The target was a HIT family protein from Rickettsiales.

Target sequence: MTFKLDKTLEKDSKFVMDLELSQVRLINNSDFPWVILVPRREDIIEITDLEEDDYTKLMEEIRIVAGGVQEEFTPDKLNIATLGNVVSQMHFHIIARYQNDELYPKPVWGCKFTNYGDMQMQKRIRSLKNTIATRALREDGEIATNSEK

Starting antibody Fv, numbered sequentially along each chain: VH: EVQLQESGPSLVKPSQTLSLTCSVTGDSVSNFAWSWIRKFPGNKLEYMGYIIHLGTTRYHPSLKSRISITRDTSKNQHYLQLSSVTTEDTATYYCANVEMDYWGEGTLVTVSA VL: DIVLTQSPATLSVTPGDSVSLSCRASQSIGYKLHWYQQKSHESPRLLIKYATISQSGIPSRFSGSGSGTDFTLSINSVETEDFGMYFCQQSNKKYFTFGGGTKLEIK

A model of the two together, with the target as the first chain:
């Protein structure tokens, strides 16, 4: 009935925007462009806990946010995963990876966190919000963007 | 702390083109998608259309033949043009971002002979 | 176009009353319904996104509910600063639309 964000997720990330189902947050680690999606549903631990319509909506939202991360950061690869071993509340990671980043080809799990500066964090949040929102508009309503590049 | 301000003429004659400017401060105009909304006498709101940061536009079908939304990154502004206006276009015009959590103050435009 | 019908058109109340404002969509829009407040001589202010998500800085007496075609904005214990217009807006289809508004006024 009432969604409540896990305190560890709240501590380790900053709010970017709400989508229809999920809250999008930026992980406070400036070494990697790293967002999470947290479905706003009570008692969801695994994707199999989601009702069919919510599962479909989550997959749509992952695709939209992943596309936004690609557009914003032009990574060599995305890493898209859910683990939940420390925080069981369902959340999907979307991480921009570069062949020259500090951990490539290893996953980022267990890495040291380097916090953003406040201004850097806010600028990235605003840029992500705009890019994701714009992309959601294209997916929903079809303005032909390729002809205007 | 993004702030928006509309400017332009308060009186336009029928058949002319209405031209409005939205000036953006606190961030770059290229970092947002931008909308125009108008409020008619009688408190009816109409979403007119938007421009995304890549330059692509989308307009309400009832306005599509008359509306143009553009931007100028060097001036940090975006613009509304509405051609062939009639008295039915009398309204308060607002600019906003596409998420509509930032709004300008609005500017009343009267279309009158 | 998706038509949003707001009711009542006008709601006259005394400060301290609790009220509900209705927005009905002509077809299902899931949770893609947003609520705005506009006081006299001010710009619209986003209150609620996606039917139920209160925005930062919005007093807790405002809450949204509903999905599909029937949506409600609730104001628990109206305060004098709450009088003004309330609009719903849908983002489900390619052309966003607003409801006709509900005027909340002092009795």
């Amino acid at each position: 009935m009432t969604f409540k964000l896990d305190k560890t997720l709240e501590k380790d990330s900053k709010f970017v925007m709400d989508l229809e189902l999920s809250q999008v947050r930026l992980i406070n680690n400036s070494d990697f462009p790293w967002v999470i999606l947290v479905p706003r549903r009570e008692d969801i631990i695994e994707i199999t806990d989601l009702e069919e319509d919510d599962y479909t909506k989550l997959m749509e939202e992952i695709r939209i946010v992943a596309g936004g991360v690609q557009e914003e950061f032009t990574p060599d690869k995305l890493n898209i995963a859910t683990l939940g071993n420390v925080v069981s509340q369902m959340h999907f990671h979307i991480i921009a990876r570069y062949q020259n980043d500090e951990l490539y080809p290893k996953p980022v799990w267990g890495c040291k966190f380097t916090n953003y500066g406040d201004m850097q964090m806010q600028k990235r949040i605003r840029s992500l919000k705009n890019t994701i929102a714009t992309r959601a508009l294209r997916e929903d309503g079809e303005i032909a963007t390729n002809s205007e590049k | 702390e993004v702030q928006l301000q509309e400017s332009g003429p308060s009186l336009v004659k029928p058949s002319q083109t209405l031209s409005l400017t939205c000036s953006v401060t606190g961030d770059s105009v290229s970092n947002f998608a931008w909308s125009w909304i108008r409020k008619f006498p009688g408190n009816k709101l109409e979403y007119m259309g938007y421009i995304i940061h890549l330059g692509t536009t989308r307009y309400h079908p009832s306005l599509k033949s008359r509306i143009s939304i553009t931007r100028d990154t060097s001036k940090n502004q975006h613009y509304l043009q509405l051609s062939s206006v009639t008295t039915e276009d009398t309204a308060t015009y607002y600019c906003a971002n596409v998420e509509m959590d930032y709004w300008g103050e609005g500017t009343l435009v009267t279309v009158s002979a | 176009d998706i038509v949003l019908t707001q009711s009542p058109a006008t709601l006259s109340v005394t400060p301290g009353d609790s009220v509900s404002l209705s927005c009905r969509a002509s077809q299902s829009i899931g949770y893609k319904l947003h609520w705005y407040q506009q006081k006299s001589h001010e710009s619209p202010r986003l209150l609620i996104k996606y039917a139920t998500i209160s925005q930062s800085g919005i007093p807790s007496r405002f809450s949204g509910s509903g999905s599909g075609t029937d949506f409600t904005l609730s104001i628990n214990s109206v305060e004098t600063e709450d009088f003004g217009m309330y609009f719903c807006q849908q983002s489900n289809k390619k052309y966003f639309t607003f409801g006709g508004g509900t005027k909340l006024e002092i009795k």

All structures and outcomes here were computed, with designs compared by their predicted interfaces, and none was measured in the laboratory.

The first candidate combined heavy L54->D in CDR-H2 with light G30->S and Y31->T in CDR-L1. Heavy L54 had only grazed target E71 and R138. Light G30 had brushed the target's loop residue E20, which light Y31 packed against and held by a backbone hydrogen bond. The candidate ranked higher and became the running best. In a shifted pose, heavy D54 formed a salt bridge with target R138, while light S30 and T31 both hydrogen-bonded to E20, although light K32 lost its salt bridge there. An acid facing arginine and small hydroxyls around a carboxylate are plausible gains, but their shares could not be separated.

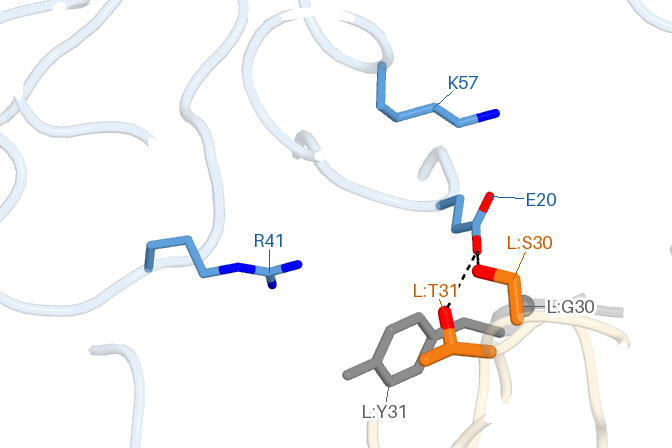
Light Y31->T and G30->S near target E20, R41 and K57, with old side chains gray, new ones orange and target residues blue. In every panel, a dashed line is a polar contact in that particular model; the discussion ignores those that don't recur across predictions.

Next came heavy H53->M with light K32->R. The histidine had hydrogen-bonded to target E71 and packed on T134, and the lysine had lain against target E20. The ranking was essentially unchanged, and neither mutation was kept. Methionine traded the histidine's contacts for packing on target T131, while arginine added a salt bridge to E20. One polar gain may have offset the other's loss.

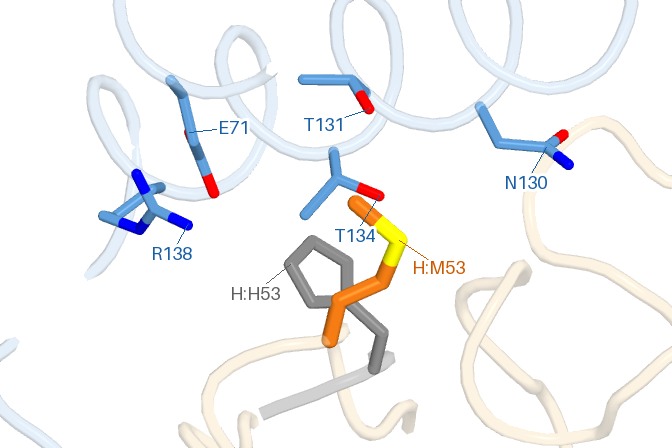
Heavy H53->M among target E71, T131, T134 and R138.

Heavy V29->E and W34->L changed two residues in the CDR-H1 region that had no stable contact with the target. This pair was superior by the score and was carried forward. E29 only just reached target K123, and L34 stayed out of contact. Nearby, heavy D27 gained packing on target R126 and heavy F32 lost it on N130. An acid may suit this basic stretch of helix, or the loop may have settled differently, but the contacts offered no firm explanation.

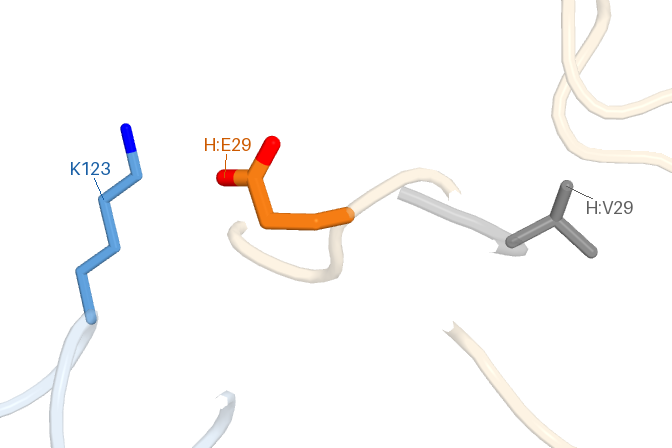
Heavy V29->E near target K123, with the old binder laid onto the new pose.

Heavy A33->L enlarged a CDR-H1 residue whose backbone had hydrogen-bonded to target N130. It ranked lower than the running best. The leucine packed on target N130 and A133, but the hydrogen bond disappeared, suggesting that the extra bulk held the loop off the helix.

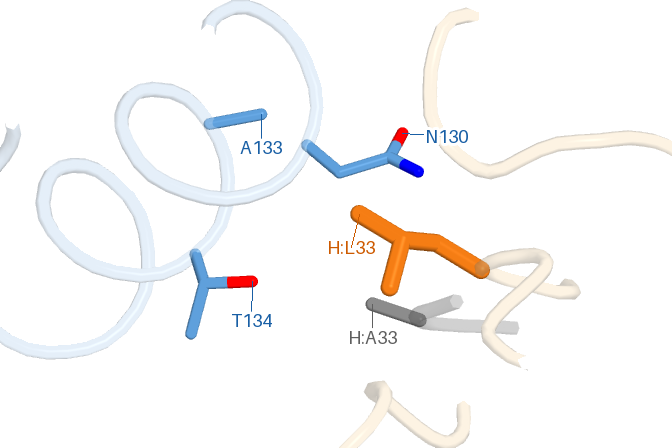
Heavy A33->L beside target N130, A133 and T134.

Another candidate paired heavy H53->N with heavy D101->E in CDR-H3. H53 had contacted target E71 and T134, and D101 had formed a salt bridge with target K129. The result was a tie, so the running best stood. N53 packed on and hydrogen-bonded to T134 but no longer bonded to E71. E101 preserved the bridge, and heavy E29 gained packing on target S127. The changes may have been neutral individually or may have cancelled.

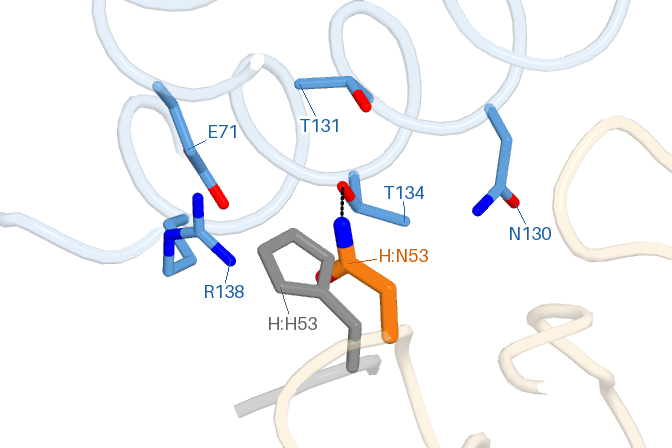
Heavy H53->N near target E71, T134 and R138.

Heavy D54->W put a large aromatic residue in place of the aspartate that paired with target R138. The candidate ranked far lower. Tryptophan packed on target E71, R138 and A144, but the salt bridge was gone, as was packing by heavy I52 on R138 and light Y50 on target D18. Broader contact apparently could not repay the lost charge pair and the disturbance around it.

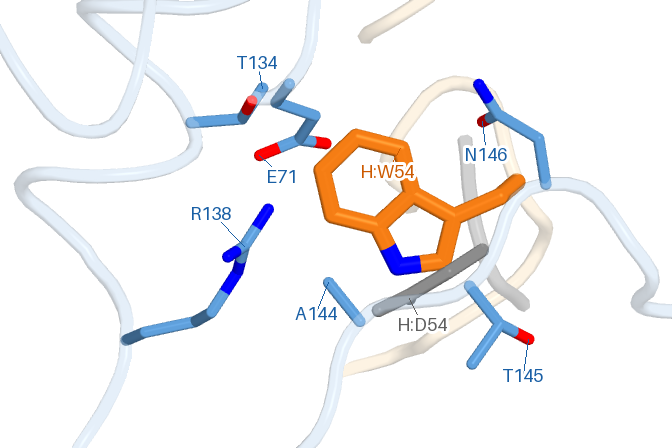
Heavy D54->W with target E71, R138 and A144.

Heavy E29->W, heavy H53->Y and light Y50->H were then tested together. E29 had skimmed target K123, H53 had engaged target E71 and T134, and light Y50 in CDR-L2 had covered target D18, L19 and E20. By the score, the combination was markedly inferior. The pose moved, and W29 found no lasting contact. Y53 hydrogen-bonded to E71 and R138 but left T134, while light H50 exchanged packing on D18 for a bond to its backbone. The new hydrogen bonds may have come at the expense of overall fit, though no single mutation could be blamed.

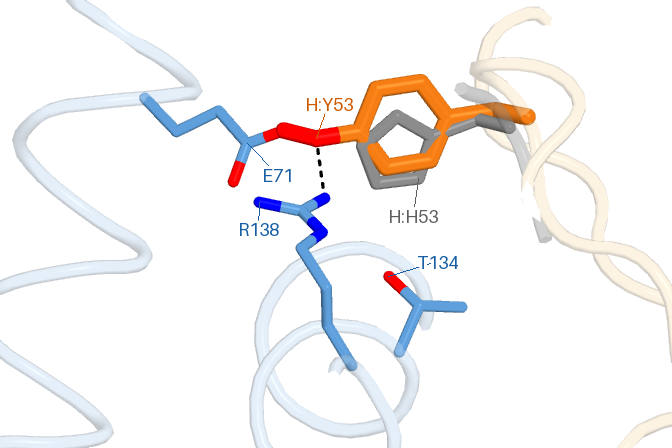
Heavy H53->Y beside target E71, T134 and R138.

Heavy R58->N in CDR-H2 was combined with light Y50->R. The arginine had made glancing contact with target L137 and G141, and the tyrosine had rested on target D18 through E20. This candidate fell far below the running best. No reliable pose emerged, so its contacts could not be read. Losing the aromatic surface over L19 may have mattered, as may shortening heavy 58.

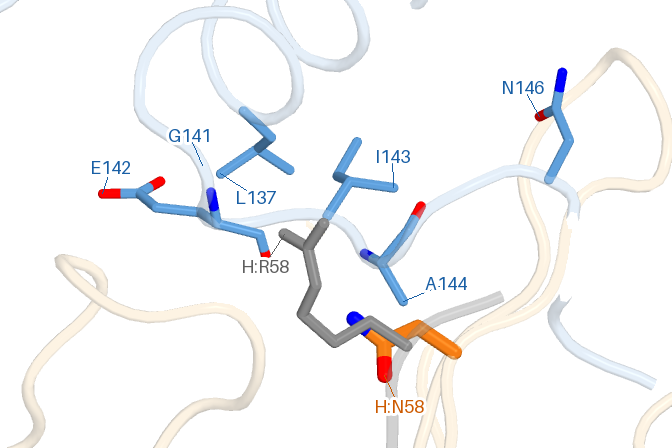
Heavy R58->N near target L137, G141 and E142.

Heavy D54->Y again replaced the salt-bridge partner of target R138, and it ranked lower. Tyrosine packed on and hydrogen-bonded to target E71 instead, and light Y50 slipped off target D18. Together with the tryptophan result, this suggested that a small acid suited the site better than an aromatic ring.

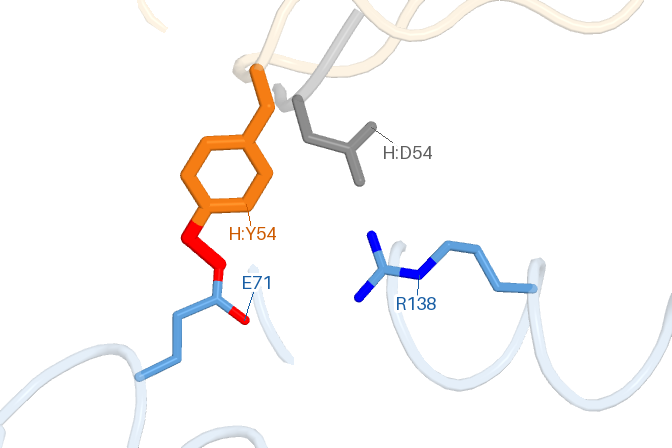
Heavy D54->Y between target E71 and R138.

The next candidate carried heavy I52->V and light S91->E. I52 in CDR-H2 had packed on target T134 and R138, while S91 in CDR-L3 had lightly touched target D140. It proved inferior by the score. Valine retained T134 but fell short of R138, and E91 made no consistent contact. Reduced packing or an acid placed near D140 could each account for the drop.

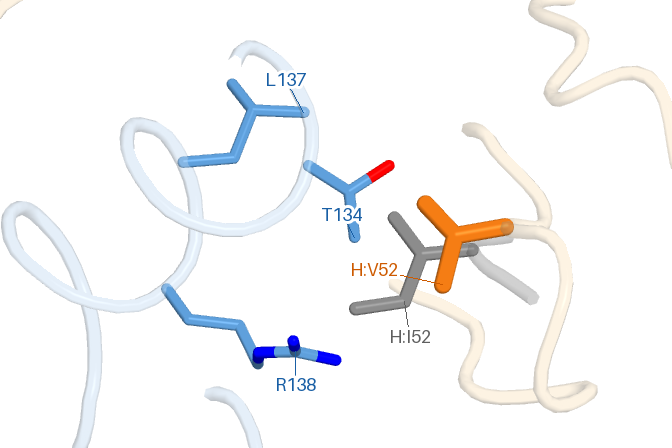
Heavy I52->V with target T134, L137 and R138.

Heavy Y50->R was tried with heavy Y102->L. The CDR-H2 tyrosine had packed on target L137, and the CDR-H3 tyrosine had scarcely met target K129. The pair ranked far lower, and the complex could not be modelled with confidence. L137 had been surrounded by heavy Y50, heavy V98 and light F96, so a charge in that nonpolar cluster was a likely cause, although Y102->L may have contributed.

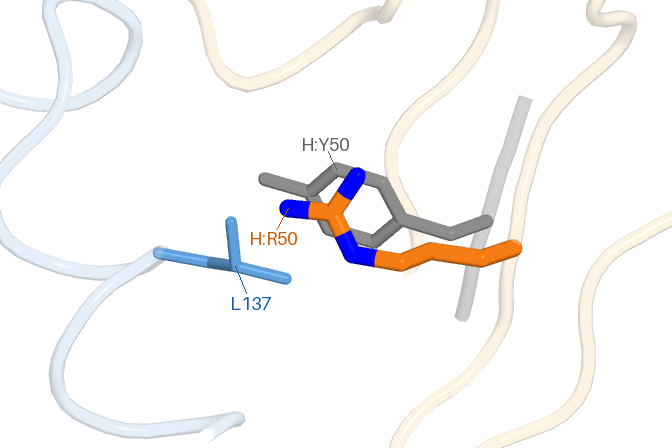
Heavy Y50->R beside target L137.

On the light chain, K32->M and I53->W replaced a lysine lying against target E20 and a CDR-L2 isoleucine packed on target D18 and R40. A large fall in rank followed. Methionine still touched E20 but offered no positive charge. Tryptophan kept R40 and reached target F3 while leaving D18. Either the missing charge or the larger ring could have spoiled the fit to this acidic patch.

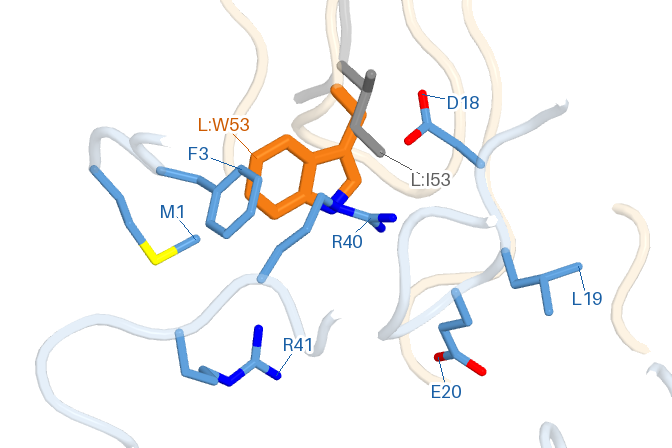
Light I53->W near target F3, D18 and R40.

Heavy F32->Y added a hydroxyl to a CDR-H1 ring that had only marginal contact with target N130. The candidate ranked about level and was not adopted. Tyrosine merely brushed target R126 and N130, so the hydroxyl seemed to have found no useful partner.

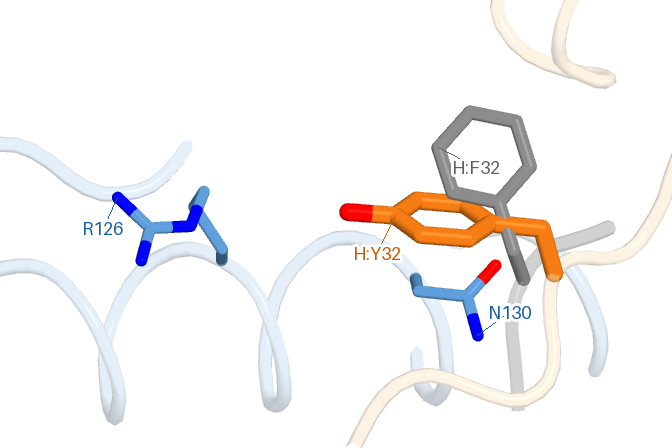
Heavy F32->Y near target R126 and N130.

Light I53->K introduced a charge where isoleucine had packed on target D18 and R40. It ranked lower. Lysine kept both contacts and even formed a salt bridge with D18. Repulsion from R40, or the cost of confining a flexible charged side chain, may have outweighed that bridge.

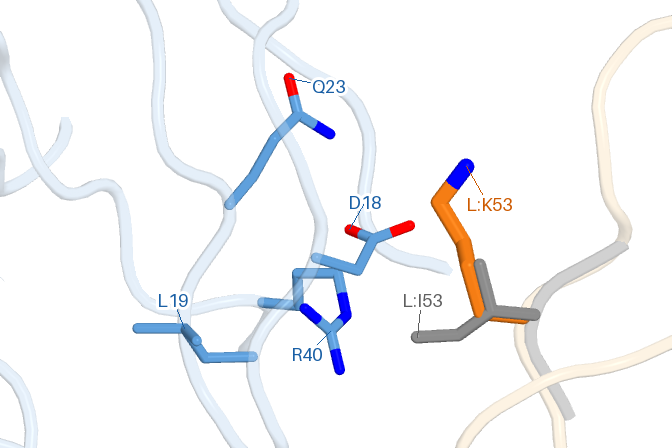
Light I53->K between target D18 and R40.

Heavy Y50->R returned, now with heavy Y102->I, again replacing the ring on target L137 and the one at the fringe of target K129. This candidate was far inferior by the score. R50 did pack on L137, but the pose shifted and I102 had no steady partner. Heavy V98 lost L137 and heavy A33 lost its bond to target N130, while heavy E99 moved from K129 to L137. The rearrangement again suggested that L137 preferred nonpolar neighbours, although both Y50->R candidates had also lost Y102.

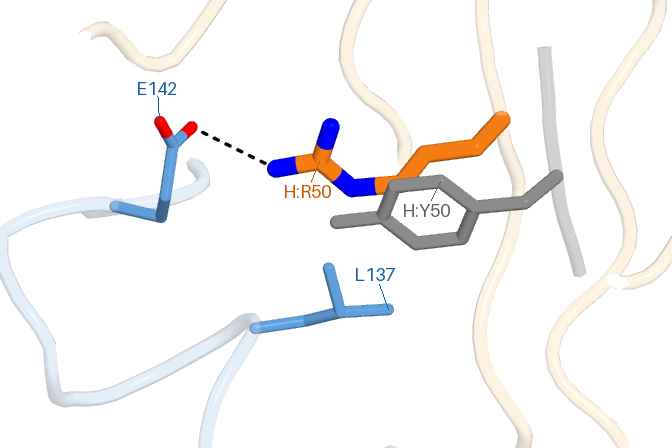
Heavy Y50->R with target L137 and E142.

Heavy D101->E was then tested alone, lengthening the acid that paired with target K129. It ranked higher and became the running best. The salt bridge persisted, and the contacts changed in CDR-H1 instead. Heavy N31 gained hydrogen bonds to target E72 and the backbone of S127, and heavy D27 exchanged its salt bridge with target R126 for a hydrogen bond to N130. The backbone bonds from heavy N31 and A33 to N130 were lost. The longer side chain may have let the antibody settle differently along the helix. The earlier tie now suggested that H53->N had cancelled this benefit.

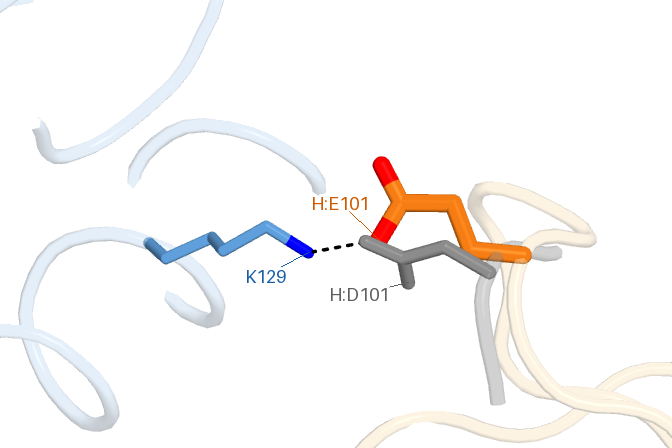
Heavy D101->E beside target K129.

A further candidate combined heavy S28->V, N31->V and R58->Y. S28 had no regular target contact, but N31 had hydrogen-bonded to target E72, S127, N130 and T131. R58 had packed on target G141 and E142 and bonded to the E142 backbone. The candidate ranked lower and was set aside. None of the new residues held a contact, the pose shifted, and heavy H53 lost its bond to target E71. Removing the polar network around N31 and the reach of R58 probably explained the decline, in unknown proportions.

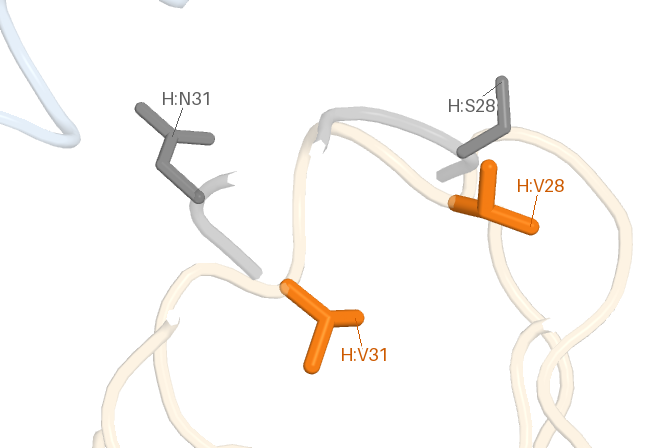
Heavy N31->V and S28->V, with the old binder laid onto the new pose and no target residue close enough to draw.

The best design overall carried heavy V29->E, W34->L, L54->D and D101->E, with light G30->S and Y31->T. It ranked far higher than the start, and its interface was predicted with confidence.

Final sequence: VH: EVQLQESGPSLVKPSQTLSLTCSVTGDSESNFALSWIRKFPGNKLEYMGYIIHDGTTRYHPSLKSRISITRDTSKNQHYLQLSSVTTEDTATYYCANVEMEYWGEGTLVTVSA VL: DIVLTQSPATLSVTPGDSVSLSCRASQSISTKLHWYQQKSHESPRLLIKYATISQSGIPSRFSGSGSGTDFTLSINSVETEDFGMYFCQQSNKKYFTFGGGTKLEIK

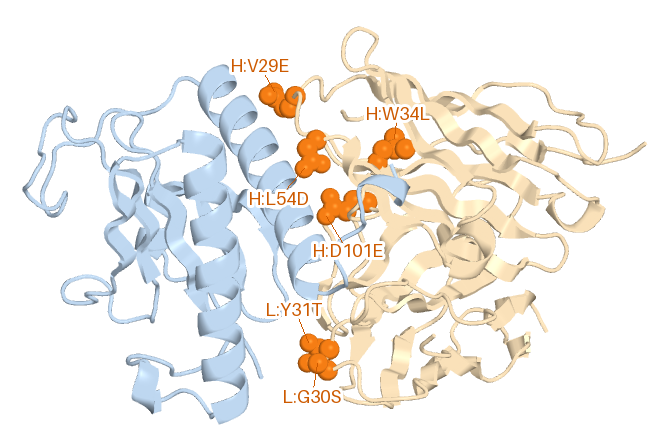
The whole final complex, with the target pale blue, the binder pale orange and side chains that differ from the start as orange spheres.

The predictions favored a nonpolar cluster of heavy Y50, heavy V98 and light F96 around target L137, with heavy I52 spanning target T134 and R138. Along the same helix they favored acids facing basic residues: in the final model, heavy E29 paired with target K123 and R126, and heavy E99 and E101 with target K129. Polar heavy N31 served the area around target N130, heavy H53 bonded to target E71, and heavy A33 was better left small. Aspartate outranked aromatics at heavy 54, although its bridge to R138 was not among the final model's contacts.

At the target's D18 to E20 segment, the preferred designs had small hydroxyl residues at light 30 and 31, an aromatic at light 50 and a compact hydrophobe at light 53. Long basic side chains met the target's D140 to E142 stretch through light K32, light K94 and heavy R58. The computed rankings argued against bulk at heavy 33 or 54 and lysine at light 53. Less certainly, since other mutations came along, they disfavored arginine at position 50 of either chain and a nonpolar residue at heavy 31. A new contact often failed to help when it displaced an existing one.